User: The target is a DNA-binding IclR family transcriptional regulator from Sphingomonadales.

Target sequence: MKKGTPSIAALERGLVLLGAVARDQARRPALEIGQALGLPIATTHRLATTLAKAGYLHRVRRGRYVAGPALLAVSETVSARVAAAEATRSVLARLTRNTGLSAHLGCLESNMVTYLIKEGSEPGLFTREGIQLEAYCSGIGKVLLAHLPEKAQAEYLANGPFIALTPRTITDPAALREAFRLAREKGYAVDDEEVVSGLTCLAVPVPAADGAVTFAISLSGAGAWLTGPTRLARLRAAALEAAEAVRPFAGLV

Starting minibinder: MEEKIKELKELIEEFKEELKELQEEIKKLPDSPEKRKAEREAERFSETLELTEEILERPPEEISEQELQFYRGRGLFRLARLKAAYEKAKEQ

Modelled complex:
């Protein structure tokens, strides 16, 4: 939570307990769960009782709870995909406002990059939601291929040919492997006019909780906007901050 | 711009003819994993051509030169992949 309006500590503790207890599915007593969360016994008891009275928990045995009817009713009416998409759009929209570039969330589908969400309306940029790009030459694709297991990456590289879409496209499998190694090492990749002339992209990974990288964010724009190490560092940092904010939502999109 | 769109439309017709010829040749091959991969590449090529035709039906003022370059390149890429998959399947 950002500083500003003071938070309500009891509400925060109640929400943390609610989530932990509901996910536990009555395997442990609520007091034990609260203790693991660092909550005093009396506090945990009051919170669990309150949440049960509110219908957000349901007591099934002494001290043990499952999700209550109020929580289930909310869950039945909320689309996780819609909520995650809107939250992701909000993050990417802020990124586009702060950088002046278009922003994308993408994933790897059938060895191609699919742009799941796009924000920004830079003139002349042809990308749109649902479009697919070849992975070897796109910024997002290079990031995603760089984080594949070694065997899967080798299979991708063995499945040629890789043709030049522009004079700048990297097409040699050994050079592609090196580009992926560098992308993993540096934590970003650049598509410098490799898909179409006049289009440059900077991409960063969106790692899952287990460290897997199945989503990535890009900044894209016309012309040579990615100049100098200071501008690169600033834009990479902005993209990484957005990637961290999107992390809880990307897998639900 | 209308001339460049017409040129790409003509190229797409050539791609469709080549796709049809390659699909007929692939059907003649004995069953194998390589044949099935060639069939999947042919399907991807077909889907790419259909999408490209749909894009080219839009008003010309909505189509950029970058977009034309993108779809021309993607068509050439899909054809190269299909030809390579067919040659590998033919070796089996």
């Amino acid at each position: 939570m950002k500083k500003g309006t003071p938070s309500i500590a009891a509400l925060e503790r109640g929400l943390v307990l609610l989530g932990a207890v509901a996910r536990d599915q009555a395997r442990r007593p609520a007091l034990e769960i609260g203790q693991a969360l660092g909550l005093p016994i009396a506090t945990t008891h009051r919170l669990a009782t309150t949440l049960a009275k509110a219908g957000y928990l349901h007591r099934v045995r002494r001290g043990r709870y499952v999700a209550g009817p109020a929580l289930l009713a909310v869950s039945e009416t909320v689309s996780a995909r819609v909520a995650a998409a809107e939250a992701t759009r909000s993050v990417l929209a802020r990124l586009t406002r702060n950088t002046g570039l278009s922003a994308h969330l993408g994933c790897l589908e059938s060895n191609m990059v699919t742009y799941l969400i796009k924000e920004g309306s830079e003139p002349g940029l042809f990308t749109r939601e649902g479009i697919q790009l070849e992975a070897y030459c796109s910024g997002i694709g290079k990031v995603l291929l760089a984080h594949l297991p070694e065997k899967a990456q080798a299979e991708y590289l063995a499945n040629g040919p890789f043709i030049a879409l522009t004079p700048r496209t990297i097409t040699d499998p050994a050079a592609l492997r090196e580009a992926f190694r560098l992308a993993r090492e540096k934590g970003y990749a650049v598509d410098d006019e490799e898909v179409v002339s006049g289009l440059t992209c900077l991409a960063v990974p969106v790692p899952a909780a287990d460290g897997a990288v199945t989503f990535a964010i890009s900044l894209s724009g016309a012309g040579a906007w990615l100049t100098g190490p200071t501008r690169l560092a600033r834009l990479r940092a902005a993209a990484l901050e957005a990637a961290e904010a999107v992390r809880p939502f990307a897998g639900l999109v | 711009m209308e001339e460049k769109i017409k040129e790409l439309k003509e190229l797409i017709e050539e791609f469709k003819e080549e796709l049809k010829e390659l699909q007929e040749e692939i059907k003649k091959l004995p069953d194998s994993p390589e044949k099935r991969k060639a069939e999947r590449e042919a399907e991807r090529f077909s889907e790419t051509l259909e999408l490209t035709e749909e894009i080219l039906e839009r008003p010309p003022e909505e189509i950029s030169e970058q977009e034309l370059q993108f779809y021309r390149g993607r068509g050439l890429f899909r054809l190269a992949r299909l030809k390579a998959a067919y040659e590998k399947a033919k070796e089996q």

Model: All structures and binding effects here are model predictions, so experiments could show something different.

User: What does Glu67Gln + Arg74Pro do to the binder?

Model: It underperforms the starting baseline by far in silico, with no reliable pose. Both positions lie in helix 3, where Glu67 forms a salt bridge with target Arg128 and Arg74 hydrogen-bonds to the backbone of target Gln132. Glutamine removes the charge and proline may distort the helix, but their effects cannot be separated.

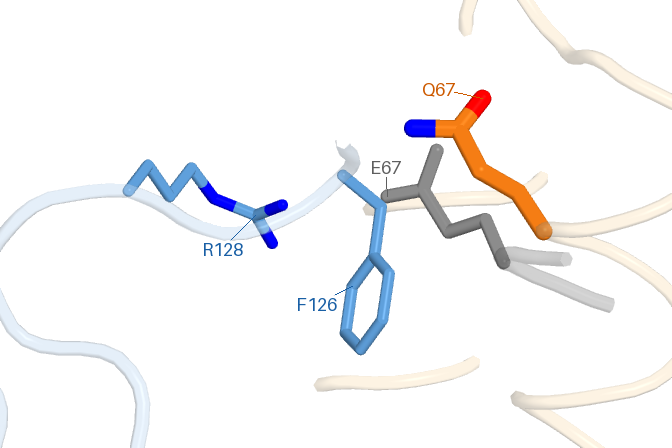
Glu67Gln laid onto the earlier pose near target Phe126 and Arg128, with the old side chain gray, the new orange and target residues blue. The close-ups each come from a single predicted structure, whose polar contacts are dashed; some don't hold up in repeat predictions, and the text doesn't count them.

User: And Gln66Tyr + Phe70His, also in helix 3?

Model: This is expected to be a much weaker binder, again without a dependable pose. Gln66 rests on target Val196, while Phe70 covers target Phe126, Ile131, Leu133, Val195 and Val196. Polar histidine probably suits that greasy patch poorly, though tyrosine may contribute.

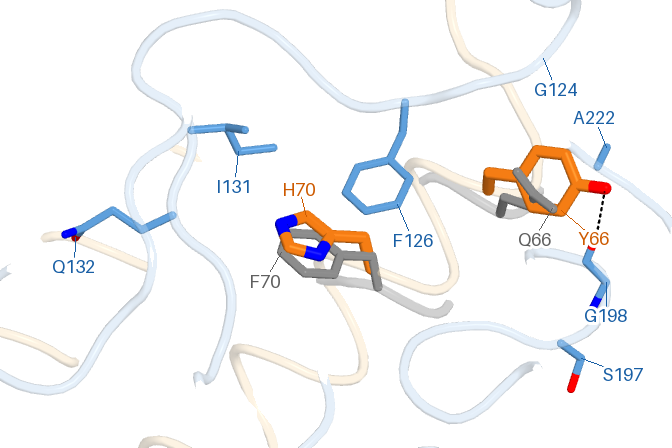
Gln66Tyr + Phe70His with target Phe126, Ile131 and Ser197.

User: What about Ala84Tyr, farther along that helix?

Model: It underperforms in silico. Both side chains touch target Pro161, so the larger ring finds no new partner. The contacts do not explain the decline.

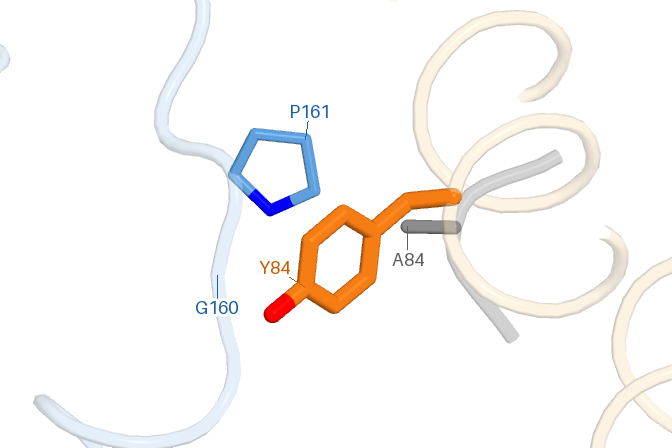
Ala84Tyr beside target Gly160 and Pro161.

User: How does Phe70Trp + Arg81Tyr fare?

Model: Much weaker binding is expected. Trp70 reaches target Gln132 but loses Ile131 and Val196. Tyr81 lies against target Pro161, without arginine's hydrogen bonds to the Asn159 and Pro161 backbones. Binder Gln66 and Gln69 also lose bonds to target Ser197, suggesting the bulkier rings shift the helix.

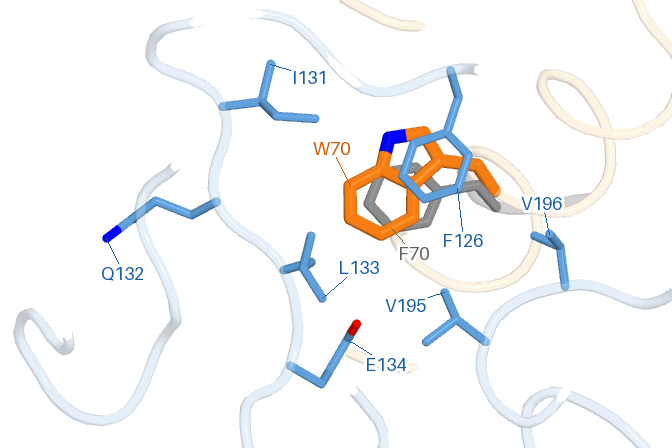
Phe70Trp among target Phe126, Gln132, Leu133 and Val195.

User: And Arg74His?

Model: It outperforms the baseline in silico and replaces it. Position 74 trades its contact with target Gln132 for a hydrogen bond to Glu134, whose carboxylate may suit a compact donor. Binder Ser64 gains target Gly124, and binder Phe77 gains target Met112. The design improves despite losses that include binder Glu67's salt bridge.

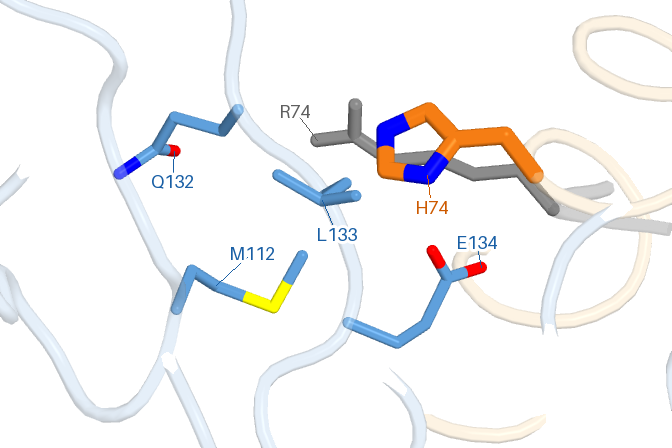
Arg74His near target Gln132 and Glu134.

User: What happens with Gln66Met + His74Ser?

Model: The pair is expected to be a weaker binder than the His74 baseline. Met66 extends beyond target Val196 to Phe126, Gly198 and Leu199, but Ser74 holds no lasting contact. Serine is probably too short to reach target Glu134, which may outweigh the added packing.

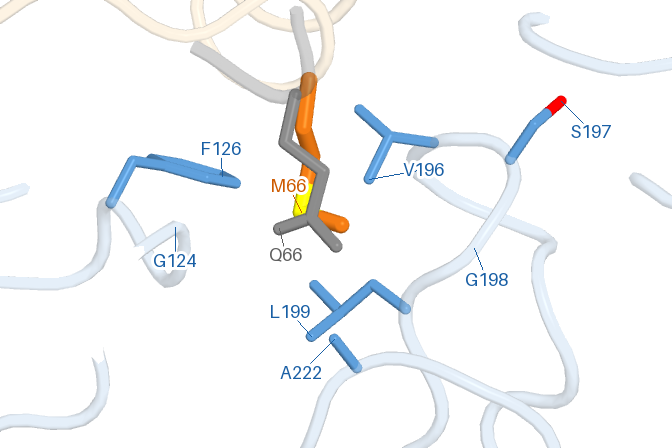
Gln66Met with target Phe126, Val196, Gly198 and Leu199.

User: And Glu67Tyr + Arg78Ala?

Model: It underperforms badly in silico, and its placement is uncertain. In the baseline, Glu67 leans on target Phe126 and Arg78, also in helix 3, hydrogen-bonds to target Gln132. Alanine cannot make that bond and tyrosine may fit poorly, so either could be responsible.

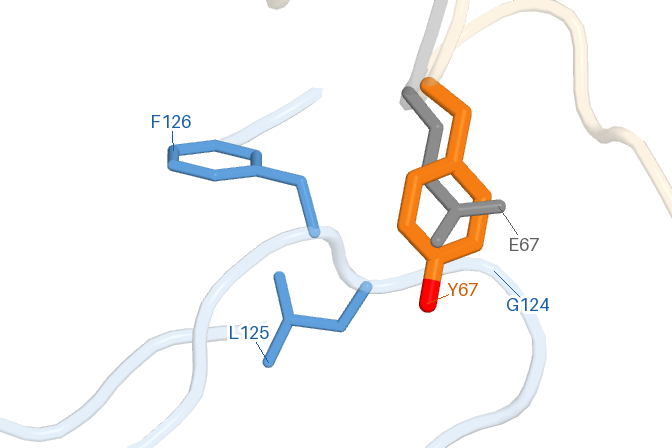
Glu67Tyr near target Gly124, Leu125 and Phe126.

User: What does Gln66Trp + Glu67Asp give?

Model: An expected weaker binder. Trp66 spreads from target Val196 onto neighbors including Leu125, Leu199 and Ala222, and Asp67 swaps packing on target Phe126 for a salt bridge with Arg128. However, binder Gln69 and Arg78 lose hydrogen bonds to target Ser197 and Gln132. The local gains may cost fit elsewhere.

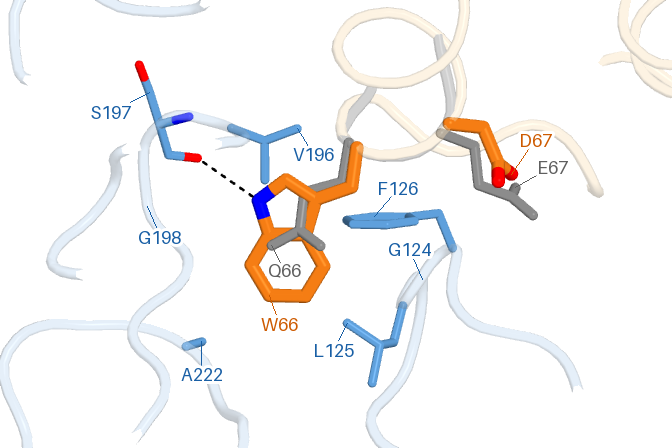
Gln66Trp + Glu67Asp with target Leu125, Phe126, Val196 and Ala222.

User: How about Arg44Ser + Gln66Met?

Model: This is expected to be a stronger binder, and it becomes the baseline. Arg44, in helix 2, only grazes target Gln132, and serine has no persistent contact. Met66 keeps target Val196 and adds Leu125, Phe126, Leu199 and Ala222, now with binder His74 retained. A flexible nonpolar chain plausibly suits this hydrophobic patch, although neither substitution is tested alone.

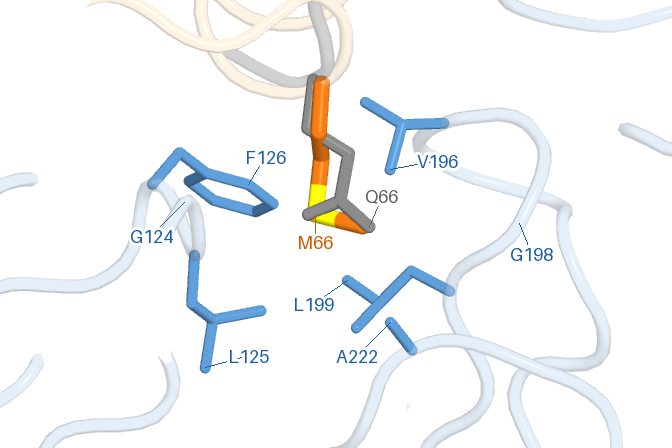
Gln66Met among target Leu125, Phe126, Val196, Leu199 and Ala222.

User: And His74Tyr + Phe77Asn?

Model: In silico it underperforms by a wide margin. Tyr74 bonds to the backbone of target Gln132 instead of to Glu134. In the next helical turn, Asn77 bonds to target Glu134 and keeps Ile163, but gives up phenylalanine's packing on Met112, Tyr136 and Pro161. A small polar group probably covers that surface poorly, though both substitutions may matter.

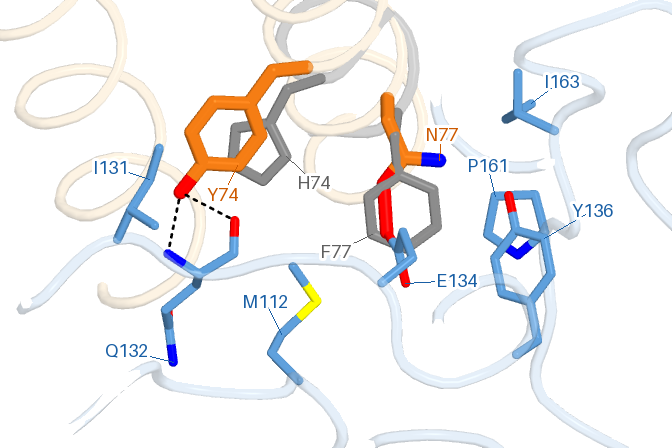
His74Tyr + Phe77Asn with target Met112, Gln132, Glu134 and Tyr136.

User: What about Gln69Glu in helix 3?

Model: It performs about the same in silico, so the baseline stays. Like glutamine, glutamate touches target Val196 and hydrogen-bonds to Ser197's side chain and backbone. Shape and a hydrogen-bond acceptor seem to matter more than charge.

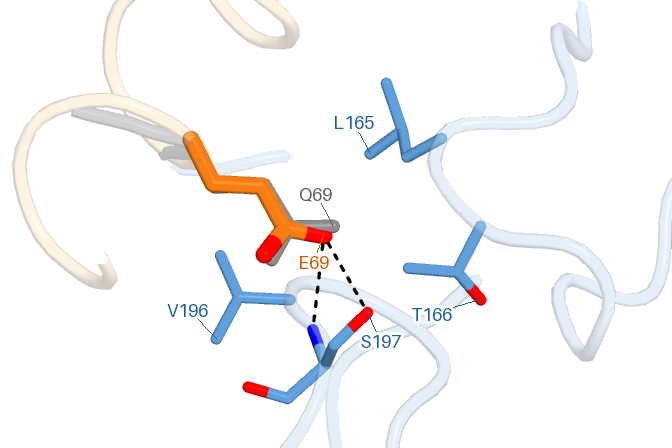
Gln69Glu beside target Val196 and Ser197.

User: And Met66Phe + Phe77Tyr?

Model: Expected binding is essentially unchanged, and neither is kept. Phe66 holds target Val196, Leu199 and Ala222, exchanging Leu125 and Phe126 for Gly198. Tyr77 keeps phenylalanine's partners. Both sites appear to accept these similar replacements.

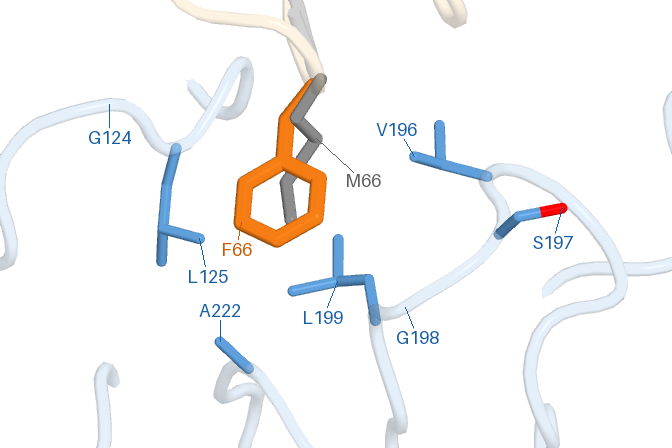
Met66Phe with target Val196, Gly198, Leu199 and Ala222.

User: What about combining Gln69Glu + Phe77Tyr?

Model: The combination is level with the baseline in silico and is not adopted. Glu69 preserves the bonds to target Ser197, and Tyr77 preserves the ring's packing.

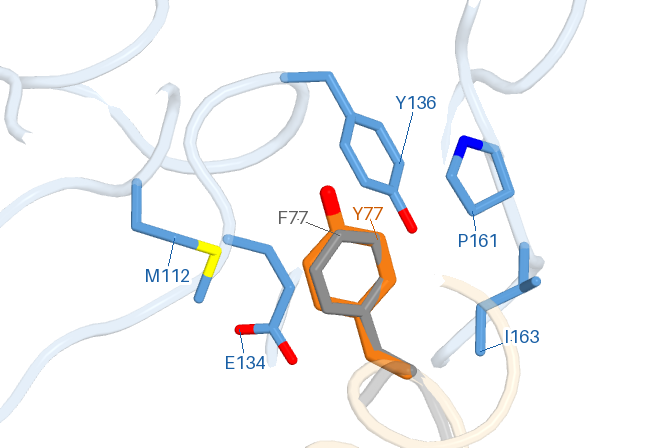
Phe77Tyr near target Met112, Tyr136 and Ile163.

User: And Phe77Tyr alone?

Model: Expected binding is comparable, so Phe77 stays. Either ring contacts target Met112, Glu134, Tyr136, Pro161 and Ile163, and the hydroxyl adds no evident bond.

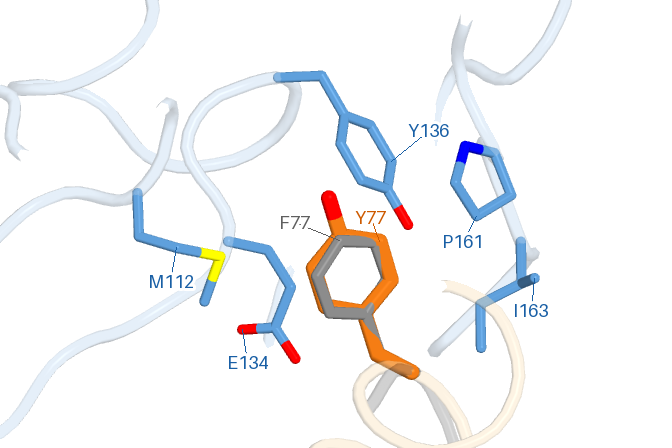
Phe77Tyr with target Met112, Glu134, Tyr136, Pro161 and Ile163.

User: How does Phe70Leu + Arg78Tyr do?

Model: It underperforms in silico. Leu70 stays on the hydrophobic patch, trading target Val195 for Ile131. Tyr78 packs against target Met112 instead of bonding to Gln132, and binder Ser64 lets go of target Gly124. The missing ring or the lost hydrogen bonds could explain the decline.

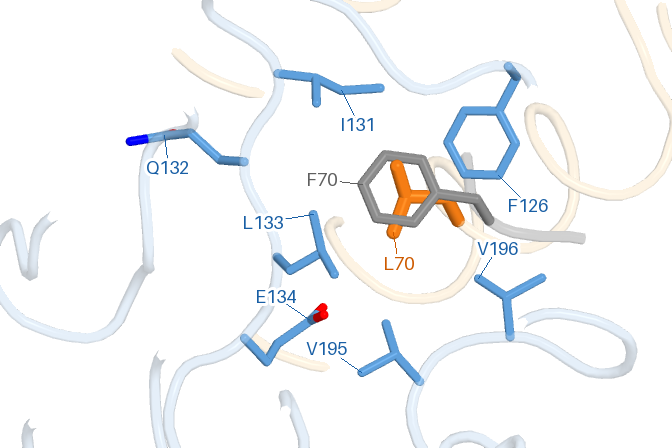
Phe70Leu among target Phe126, Ile131, Leu133 and Val196.

User: And Ile55Lys, in helix 2?

Model: It roughly matches the baseline in silico and is not kept. Isoleucine only brushes target Arg128, whereas lysine packs against it and brings like charges together. These effects may cancel, or this edge position may matter little.

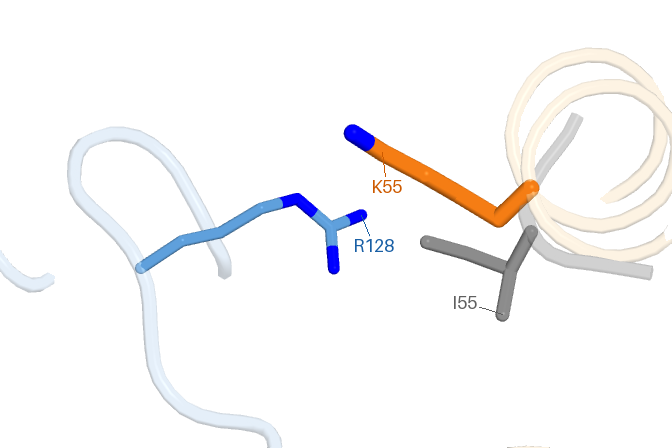
Ile55Lys beside target Arg128.

User: What does Gln69Leu + Phe70Met do?

Model: It is expected to be a far weaker binder, with no trustworthy pose. Leucine's side chain cannot replace Gln69's hydrogen bonding to target Ser197, and methionine lacks the flat ring that Phe70 lays on the hydrophobic patch. Either loss could unseat the helix.

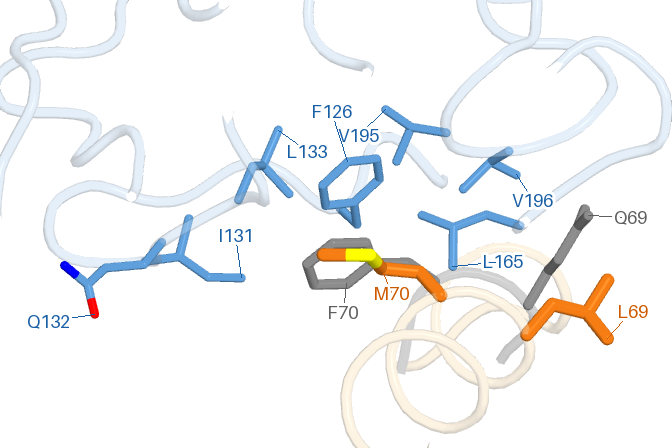
Gln69Leu + Phe70Met with target Phe126, Leu133, Val195 and Val196.

User: Which design is best overall?

Model: The one carrying Arg44Ser + Gln66Met + Arg74His. It far outperforms the start in silico and has a confidently predicted interface.

Final sequence: MEEKIKELKELIEEFKEELKELQEEIKKLPDSPEKRKAEREAESFSETLELTEEILERPPEEISEMELQFYRGHGLFRLARLKAAYEKAKEQ

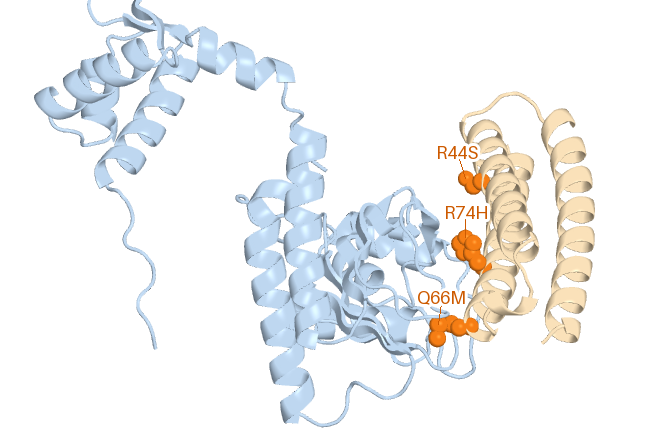
The final complex, with the target pale blue, the binder pale orange and side chains that differ from the start as orange spheres.

User: What does this target want from a binder?

Model: The predictions favor an interface carried by helix 3, with nonpolar side chains at binder positions 66, 70 and 77. Methionine at 66 fits against target Leu125, Val196, Leu199 and Ala222, and phenylalanine appears tolerated. Position 70 seems best as phenylalanine, on target Phe126, Leu133, Val195 and Val196, although every replacement comes with another substitution. Position 77 takes phenylalanine or tyrosine against target Met112, Tyr136 and Ile163.

Between them, the predictions favor hydrogen bonds: glutamine or glutamate at 69 for target Ser197, and histidine at 74 for target Glu134. Binder Glu67, Arg78 and Arg81 also look worth keeping, on evidence from paired substitutions only.

They disfavor tyrosine at 84 and, less certainly, proline within helix 3, tryptophan at 66 or 70, polar replacements for the rings at 70 and 77, and side chains that give up the hydrogen bonds at 69 or 74.